# Substitutions in a minibinder against a phage protein

Our target is a phage protein, or possibly one domain of it: MRLKKNRLKPYLLKKHQTIKTNEGLKRTSYSDEGVTIYAEIWPASGNVQAELYGQRLSYILNALVERDTTINELDGLCIDSDDVTHKVISIKTYSNHKVLELEDVRNR

We start from this 83-residue minibinder: SEYEEKYREFRERVKELAKAAIEELEKRGKTEEAQQVRNFLSDFEQAESPKEGEALASLFLEQNDFIKEDFPELYNYIENYLQ

Here is the predicted structure of the unmutated complex.
Amino acid sequence: MRLKKNRLKPYLLKKHQTIKTNEGLKRTSYSDEGVTIYAEIWPASGNVQAELYGQRLSYILNALVERDTTINELDGLCIDSDDVTHKVISIKTYSNHKVLELEDVRNR
Amino acid sequence: SEYEEKYREFRERVKELAKAAIEELEKRGKTEEAQQVRNFLSDFEQAESPKEGEALASLFLEQNDFIKEDFPELYNYIENYLQ
């Protein structure tokens, strides 16, 4: 970054909620309220991710966030949209950061 | 690929410069700063892709203002690579 120091950009995160139907079935919902998190996002690629996800690889993004970011698996992230576009499917935690894998949740 | 080869050179050089910085910080009794660089180096070595490593290096400079002033060779090397 020449004059820009911070590659992390703001995104709206909506917390995952599990709600039971009247028949007792569980389904995913997202909170109406969101919190801003800061992340750098890039497409999934490379042999390891390609082997893991196969044809789904095109629906997978990676993200880097700071270690103190509060985020959980299944939370929804709004990427270039007001609505949740991706869910958190994995979180790896390191000393100063976390790496997330995100999967597109829009109808496919 | 040329991109992957350039990243490997970047990774090795950053590792060398970071280790030198840790040694110097320890000699000067700046143990907290040395630990910050150790944490970065550990994370950087575990990066699973060039994009992750680049993002980590950028974050490292953002979180550790002393690198620009005290270790300009390390700072400038990372900055030049990331531009």

The site on the target has a floor of strands carrying Glu40, Trp42, Leu64, Glu66, Lys92, His97 and Val99. Two loop segments complete it, one from Lys4 to Leu8 and one from Tyr94 to Asn96. The binder meets this surface mainly with its second and third helices.

The structures and the effects on binding are all computed, and none has been tested experimentally. Every substitution is in the binder, and each variant is built from, and compared with, the best design so far, which we call the incumbent.

1. For threonine in place of Glu52, predicted binding to the target is much lower. Glu52, on helix 3, lies against the target's Trp42 and Val99 and hydrogen-bonds to its His97. The variant has no reliable placement on the target, perhaps because short, branched threonine cannot reach these partners.

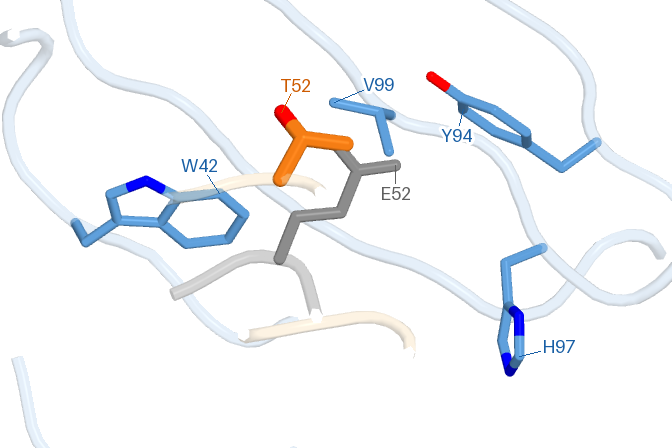
Threonine in place of Glu52, with the old side chain gray, the new one orange, and target Trp42, Tyr94, His97 and Val99 blue. Here and below, any dashes link polar atoms that lie close in one sampled model; a bond that most other predictions lack is treated as absent in the text.

2. The variant with glutamate in place of Asp43, asparagine in place of Glu52 and leucine in place of Glu54 is expected to bind far less tightly than the incumbent. Asp43, on helix 2, hydrogen-bonds to target Ser95, Asn96 and His97, while Glu54 only grazes target Arg7. Lengthening residue 43 and shortening residue 52 could misalign both sets of hydrogen bonds, but the modelled complex is too uncertain to tell.

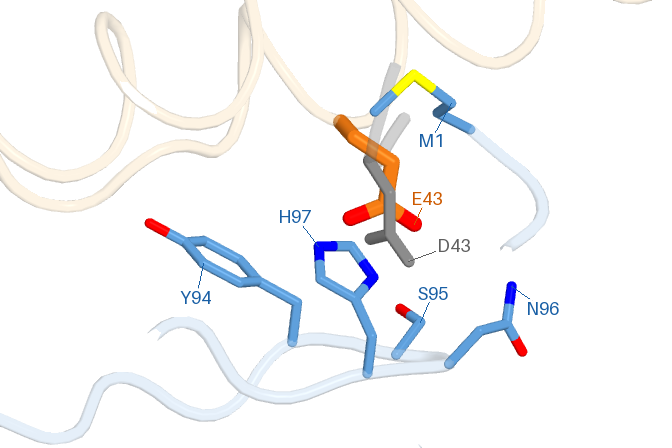
Glutamate in place of Asp43, with target Tyr94, Ser95, Asn96 and His97.

3. Next comes alanine in place of Gly53, and this variant is predicted to be the weaker binder. Gly53, on helix 3, makes no lasting contact with the target, and the variant's position is unsettled, so the contacts do not explain the loss.

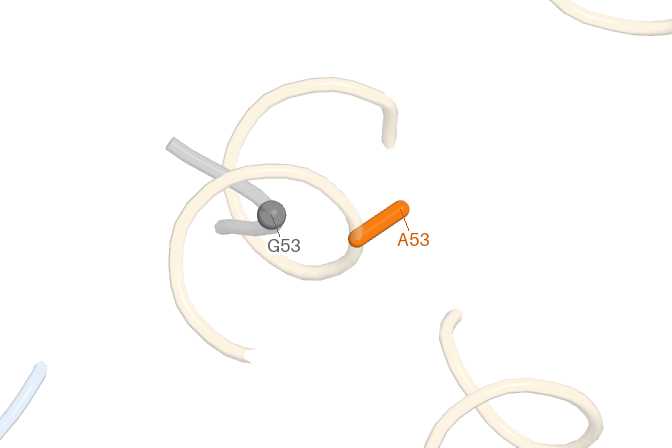
Alanine in place of Gly53, with no target residue near enough to draw.

4. With glutamate in place of Leu56, we get a much weaker predicted hit than the incumbent. Leu56 projects from helix 3 onto the target's Leu64 and His97. No convincing complex emerges, plausibly because burying a carboxylate there costs it its water and removes nonpolar packing.

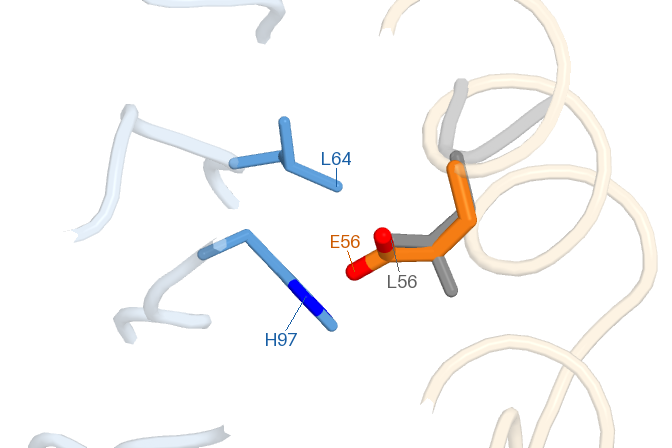
Glutamate in place of Leu56, overlaid on the earlier design's pose, with target Leu64 and His97.

5. Now take aspartate in place of Glu48 with valine in place of Ala55: modelled binding worsens sharply. Glu48, in a binder loop, forms a salt bridge with target Lys92, and Ala55 sits against target Leu64. The shorter acid may fall short, or valine may crowd a close fit; with two substitutions and no dependable structure, we cannot say which.

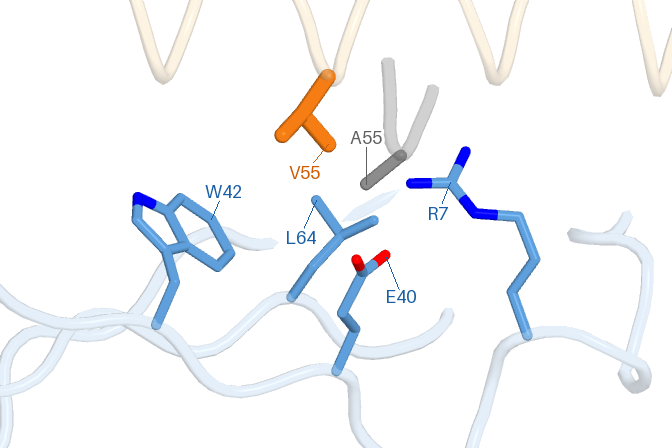
Valine in place of Ala55, with target Arg7, Glu40, Trp42 and Leu64.

6. For arginine in place of Glu48, glutamine in place of Glu52 and valine in place of Ser58, computed binding is far lower. The old residues meet the target at Lys92, around Trp42 and at Arg7, respectively, and the new contacts are unresolved. Arginine facing a lysine suggests repulsion, although no single substitution can be blamed.

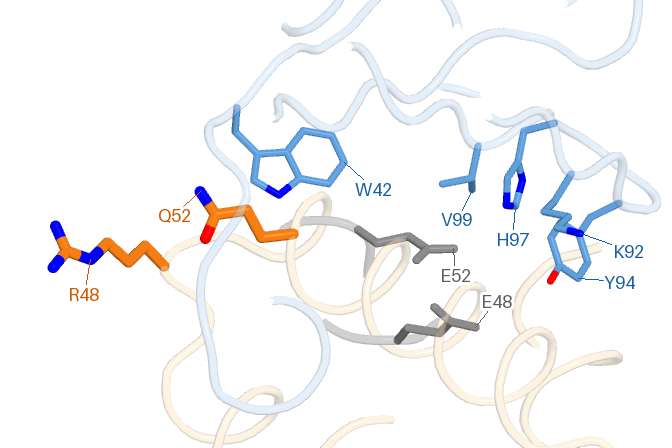
Glutamine in place of Glu52 and arginine in place of Glu48, with target Trp42, Lys92, Tyr94, His97 and Val99.

7. Taken alone, tyrosine in place of Glu62 is expected to loosen binding. Glu62, late in helix 3, rests against Lys5 and Asn6 of the target. The substitution trades a flexible acid for a ring tipped with a hydroxyl, but without a trustworthy pose we cannot see what suits that loop poorly.

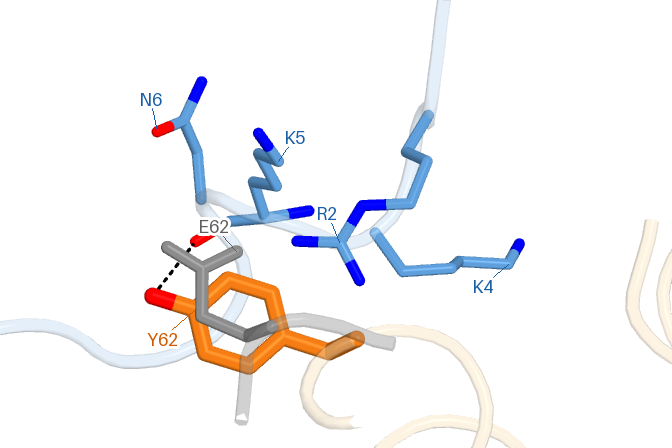
Tyrosine in place of Glu62, with target Arg2, Lys4, Lys5 and Asn6.

8. Still building on the starting design, we have glutamine in place of Glu52 and glutamate in place of Lys68. This variant is the stronger predicted binder and becomes the incumbent. Gln52 keeps the packing on target Trp42 and Val99 and the hydrogen bond to His97, so those contacts apparently need no charge. Glu68, on helix 4, brushes target Arg2, where lysine had no steady contact, and binder Asp43 gains packing on target Tyr94. An acid may suit that basic neighbourhood, but the credit belongs to the pair.

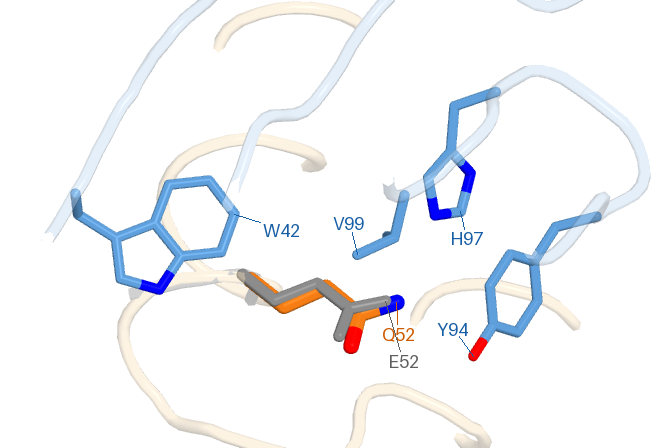
Glutamine in place of Glu52, with target Trp42, Tyr94, His97 and Val99.

9. The binder with isoleucine in place of Asn64 is a far weaker predicted hit. This loop asparagine only skims target Lys4, too little to explain why the variant finds no clear docking position. Perhaps isoleucine distorts the turn between helices 3 and 4.

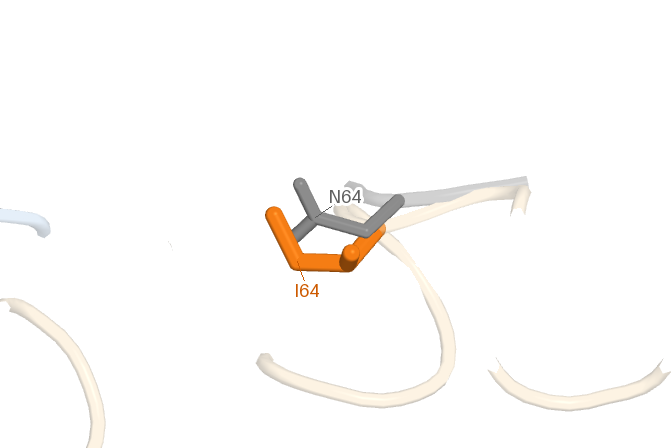
Isoleucine in place of Asn64, with no target residue within drawing range.

10. Consider serine in place of Leu59: predicted binding worsens. Leu59, on helix 3, lies against target Glu66, whereas serine just grazes target Leu64. Binder Asn39 and Gln63 gain hydrogen bonds to target Asn96 and Glu66, and Leu56 gains packing on target Leu64. However, binder Gln52 loses its bond to target His97, and binder Ala55 leaves target Glu40. The new contacts apparently do not repay the losses.

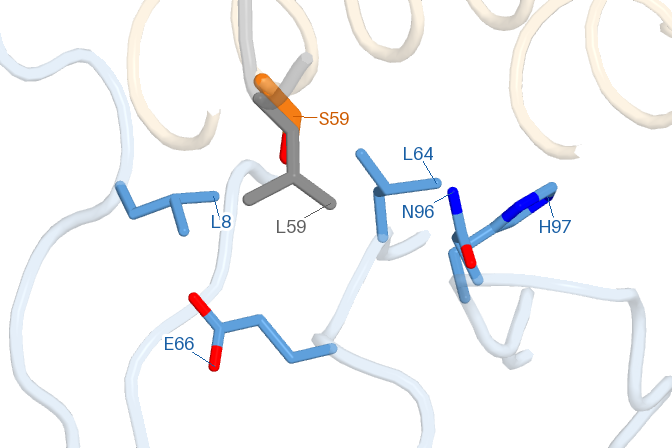
Serine in place of Leu59, with target Leu8, Leu64, Glu66, Asn96 and His97.

11. For phenylalanine in place of Glu62, modelled binding is higher, and we carry it forward. In the incumbent, Glu62 makes a backbone hydrogen bond with target Lys4 and a hydrogen bond to Asn6. Phenylalanine packs against both instead, and binder Gln63 gains a hydrogen bond to target Glu66. A wholly nonpolar ring may suit this loop better than tyrosine, though that was tried in an earlier design.

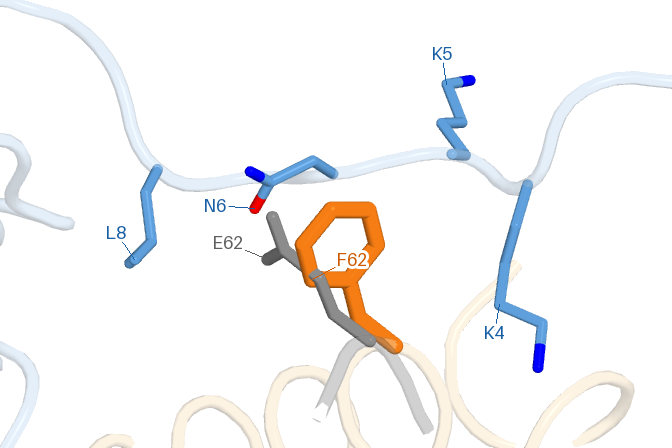
Phenylalanine in place of Glu62, with target Lys4, Lys5, Asn6 and Leu8.

12. The variant with asparagine in place of Gln63 is expected to bind more tightly, and it takes over as incumbent. At the end of helix 3, the shorter amide keeps the hydrogen bond to target Glu66, while binder Leu61 loses a backbone hydrogen bond to target Lys4. The contacts show no obvious gain; possibly a less flexible side chain holds the bond more cheaply.

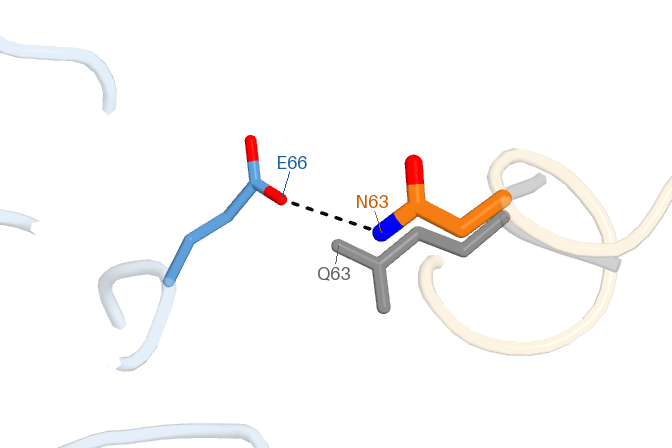
Asparagine in place of Gln63, with target Glu66.

13. Built from that design, the variant with lysine in place of Gln46 is predicted to be much the weaker binder. Gln46, on helix 2, leans on target Tyr94. Lysine could in principle lie along that ring too, but the variant cannot be placed reliably, and the loss goes unexplained.

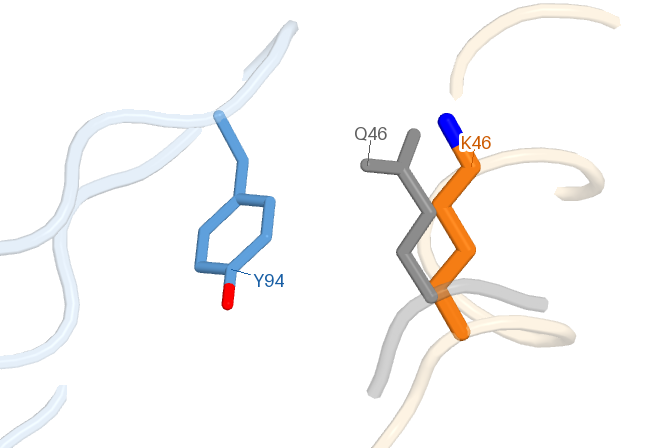
Lysine in place of Gln46, with target Tyr94.

14. With tyrosine in place of Asp43, serine in place of Ala55 and aspartate in place of Leu59, the computed hit is far weaker. Asp43 bonds to the target's Ser95 loop, Ala55 touches target Glu40 and Leu64, and Leu59 touches target Leu8 and Glu66. No definite complex results. A bulky ring among short hydrogen bonds, a hydroxyl against leucine and an acid beside an acid could each contribute.

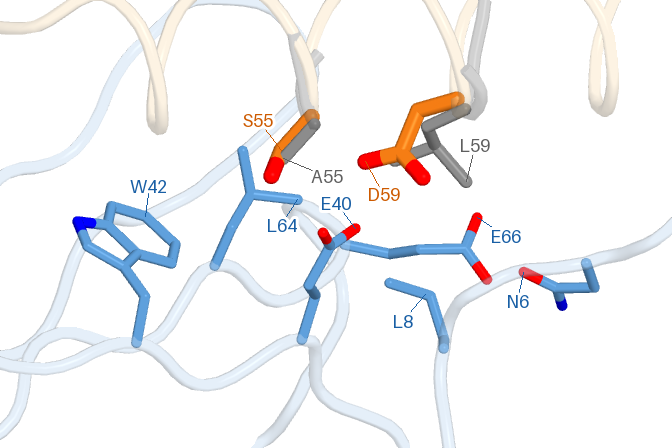
Aspartate in place of Leu59 and serine in place of Ala55, overlaid on the earlier design's pose, with target Leu8, Glu40, Leu64 and Glu66.

15. Here we have methionine in place of Gln36, alanine in place of Asp43 and aspartate in place of Glu54: predicted binding worsens greatly. Gln36 and Glu54 hardly reach target Asn96 and Arg7. Removing the carboxylate that bonds to target Ser95, Asn96 and His97 is therefore the likeliest cause, though it is not isolated and the new pose is doubtful.

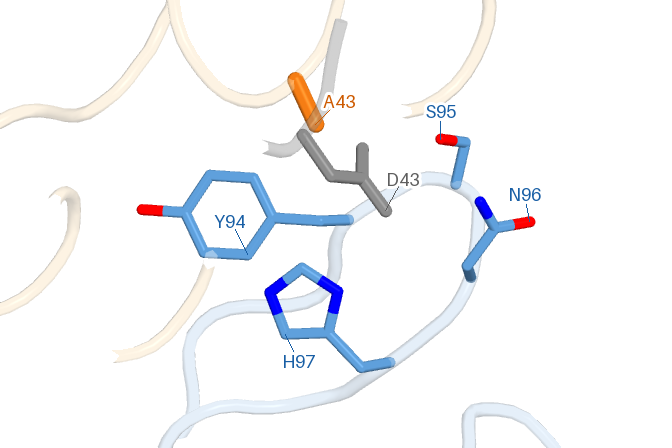
Alanine in place of Asp43, with target Tyr94, Ser95, Asn96 and His97.

16. For tryptophan in place of Lys51 and glutamine in place of Leu56, expected binding is much lower. On helix 3, Lys51 lies along target Trp42, and Leu56 covers target Leu64 and His97. The variant settles into no clear arrangement, which might reflect extra bulk at 51, extra polarity at 56, or both.

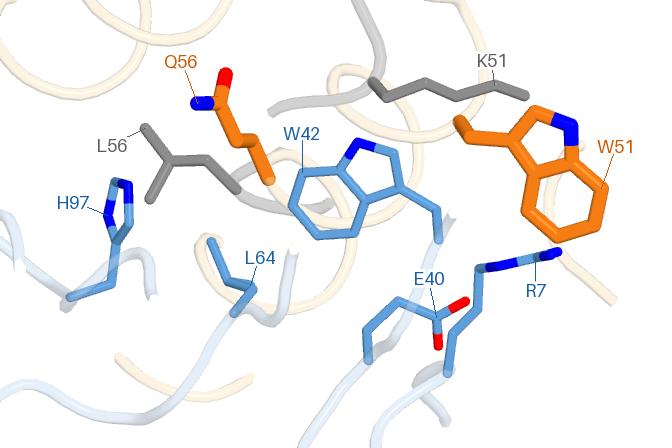
Tryptophan in place of Lys51 and glutamine in place of Leu56, with target Arg7, Glu40, Trp42, Leu64 and His97.

17. On its own, histidine in place of Phe62 is predicted to make binding far less tight. Phe62 nestles against target Lys4, Lys5 and Asn6, while histidine's contacts cannot be assigned. Its ring is smaller and more polar, suggesting, as tyrosine does, that being aromatic is not enough.

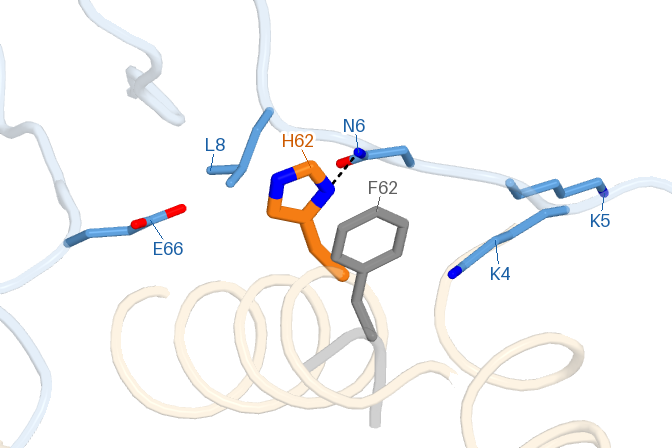
Histidine in place of Phe62, with target Lys4, Lys5, Asn6, Leu8 and Glu66.

18. Made from the same incumbent, the variant with alanine in place of Leu61 is the weaker modelled binder. This helix 3 position gives up a glancing contact with target Lys4, and binder Phe62 loses its packing there too. Binder Asn63 switches its hydrogen bond from target Glu66 to Asn6. New salt bridges, from binder Glu68 and Glu79 to target Arg2 and Lys5, seem not to compensate, so leucine may help position its neighbours.

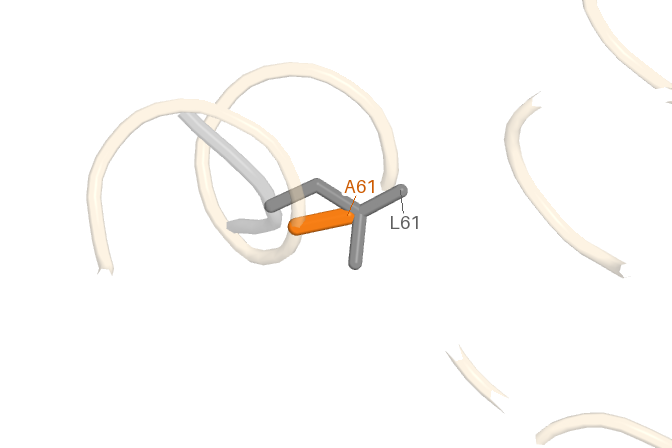
Alanine in place of Leu61, with no target residue close enough to show.

19. The binder with alanine in place of Glu32, lysine in place of Gln46 and alanine in place of Gly53 is a stronger predicted hit and becomes the incumbent. Lys46 rests on target Tyr94 as glutamine did, and positions 32 and 53 have no steady target contact before or after. Recall that Lys46 and Ala53 each hurt alone, the latter in the starting design. Alanines might stabilize the helices, but the contacts do not explain the gain, and Ala32 is never tested separately.

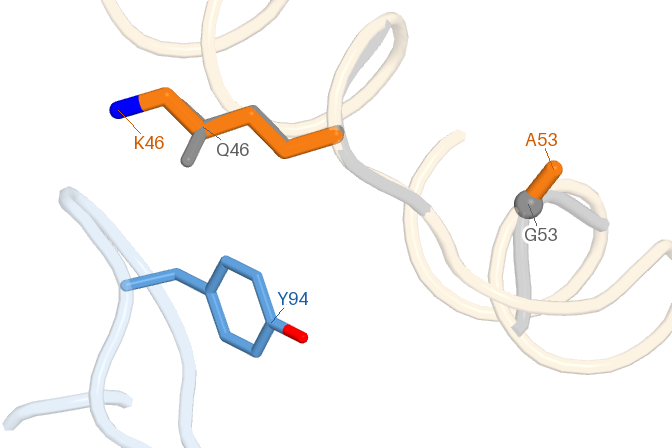
Lysine in place of Gln46 and alanine in place of Gly53, with target Tyr94.

That variant is the best overall, and it is predicted to bind far better than the starting design. It carries the substituted residues Ala32, Lys46, Gln52, Ala53, Phe62, Asn63 and Glu68.

Here is its sequence: SEYEEKYREFRERVKELAKAAIEELEKRGKTAEAQQVRNFLSDFEKAESPKQAEALASLFLFNNDFIEEDFPELYNYIENYLQ

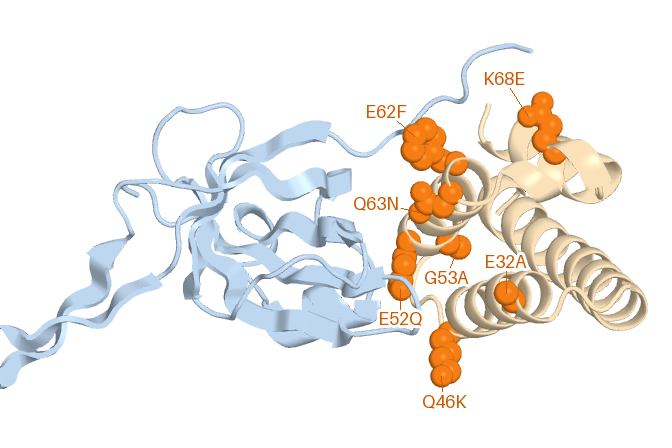
The whole final complex, with the target pale blue, the binder pale orange and the side chains that differ from the start as orange spheres.

So what does this target want from a binder? On helix 2, the predictions favor aspartate at 43, hydrogen-bonding to the target's Ser95 and His97 and to its backbone at Ser95 and Asn96. A long side chain at 46 covers target Tyr94, although lysine is favored there only in combination. In the following loop, glutamate at 48 pairs with target Lys92.

Along helix 3, they favor lysine at 51 against target Trp42, and a long polar residue at 52, where the final glutamine lies on target Trp42 and Val99 and bonds to Tyr94 and His97. Small alanine at 55 and leucines at 56 and 59 supply the central packing. Toward the helix's end, the preference is for leucine at 61, phenylalanine at 62 against target Lys4 and Asn6, and asparagine at 63 bonded to target Glu66. On helix 4, Asp65 adds a salt bridge to target Lys4.

The predictions argue against shortening residues 52, 59 or 61, and against a charge at 56, a polar ring at 62 or isoleucine at binder position 64. They also discourage replacing Asp43, Glu48, Lys51 or Ala55, though that evidence comes only from variants with several substitutions.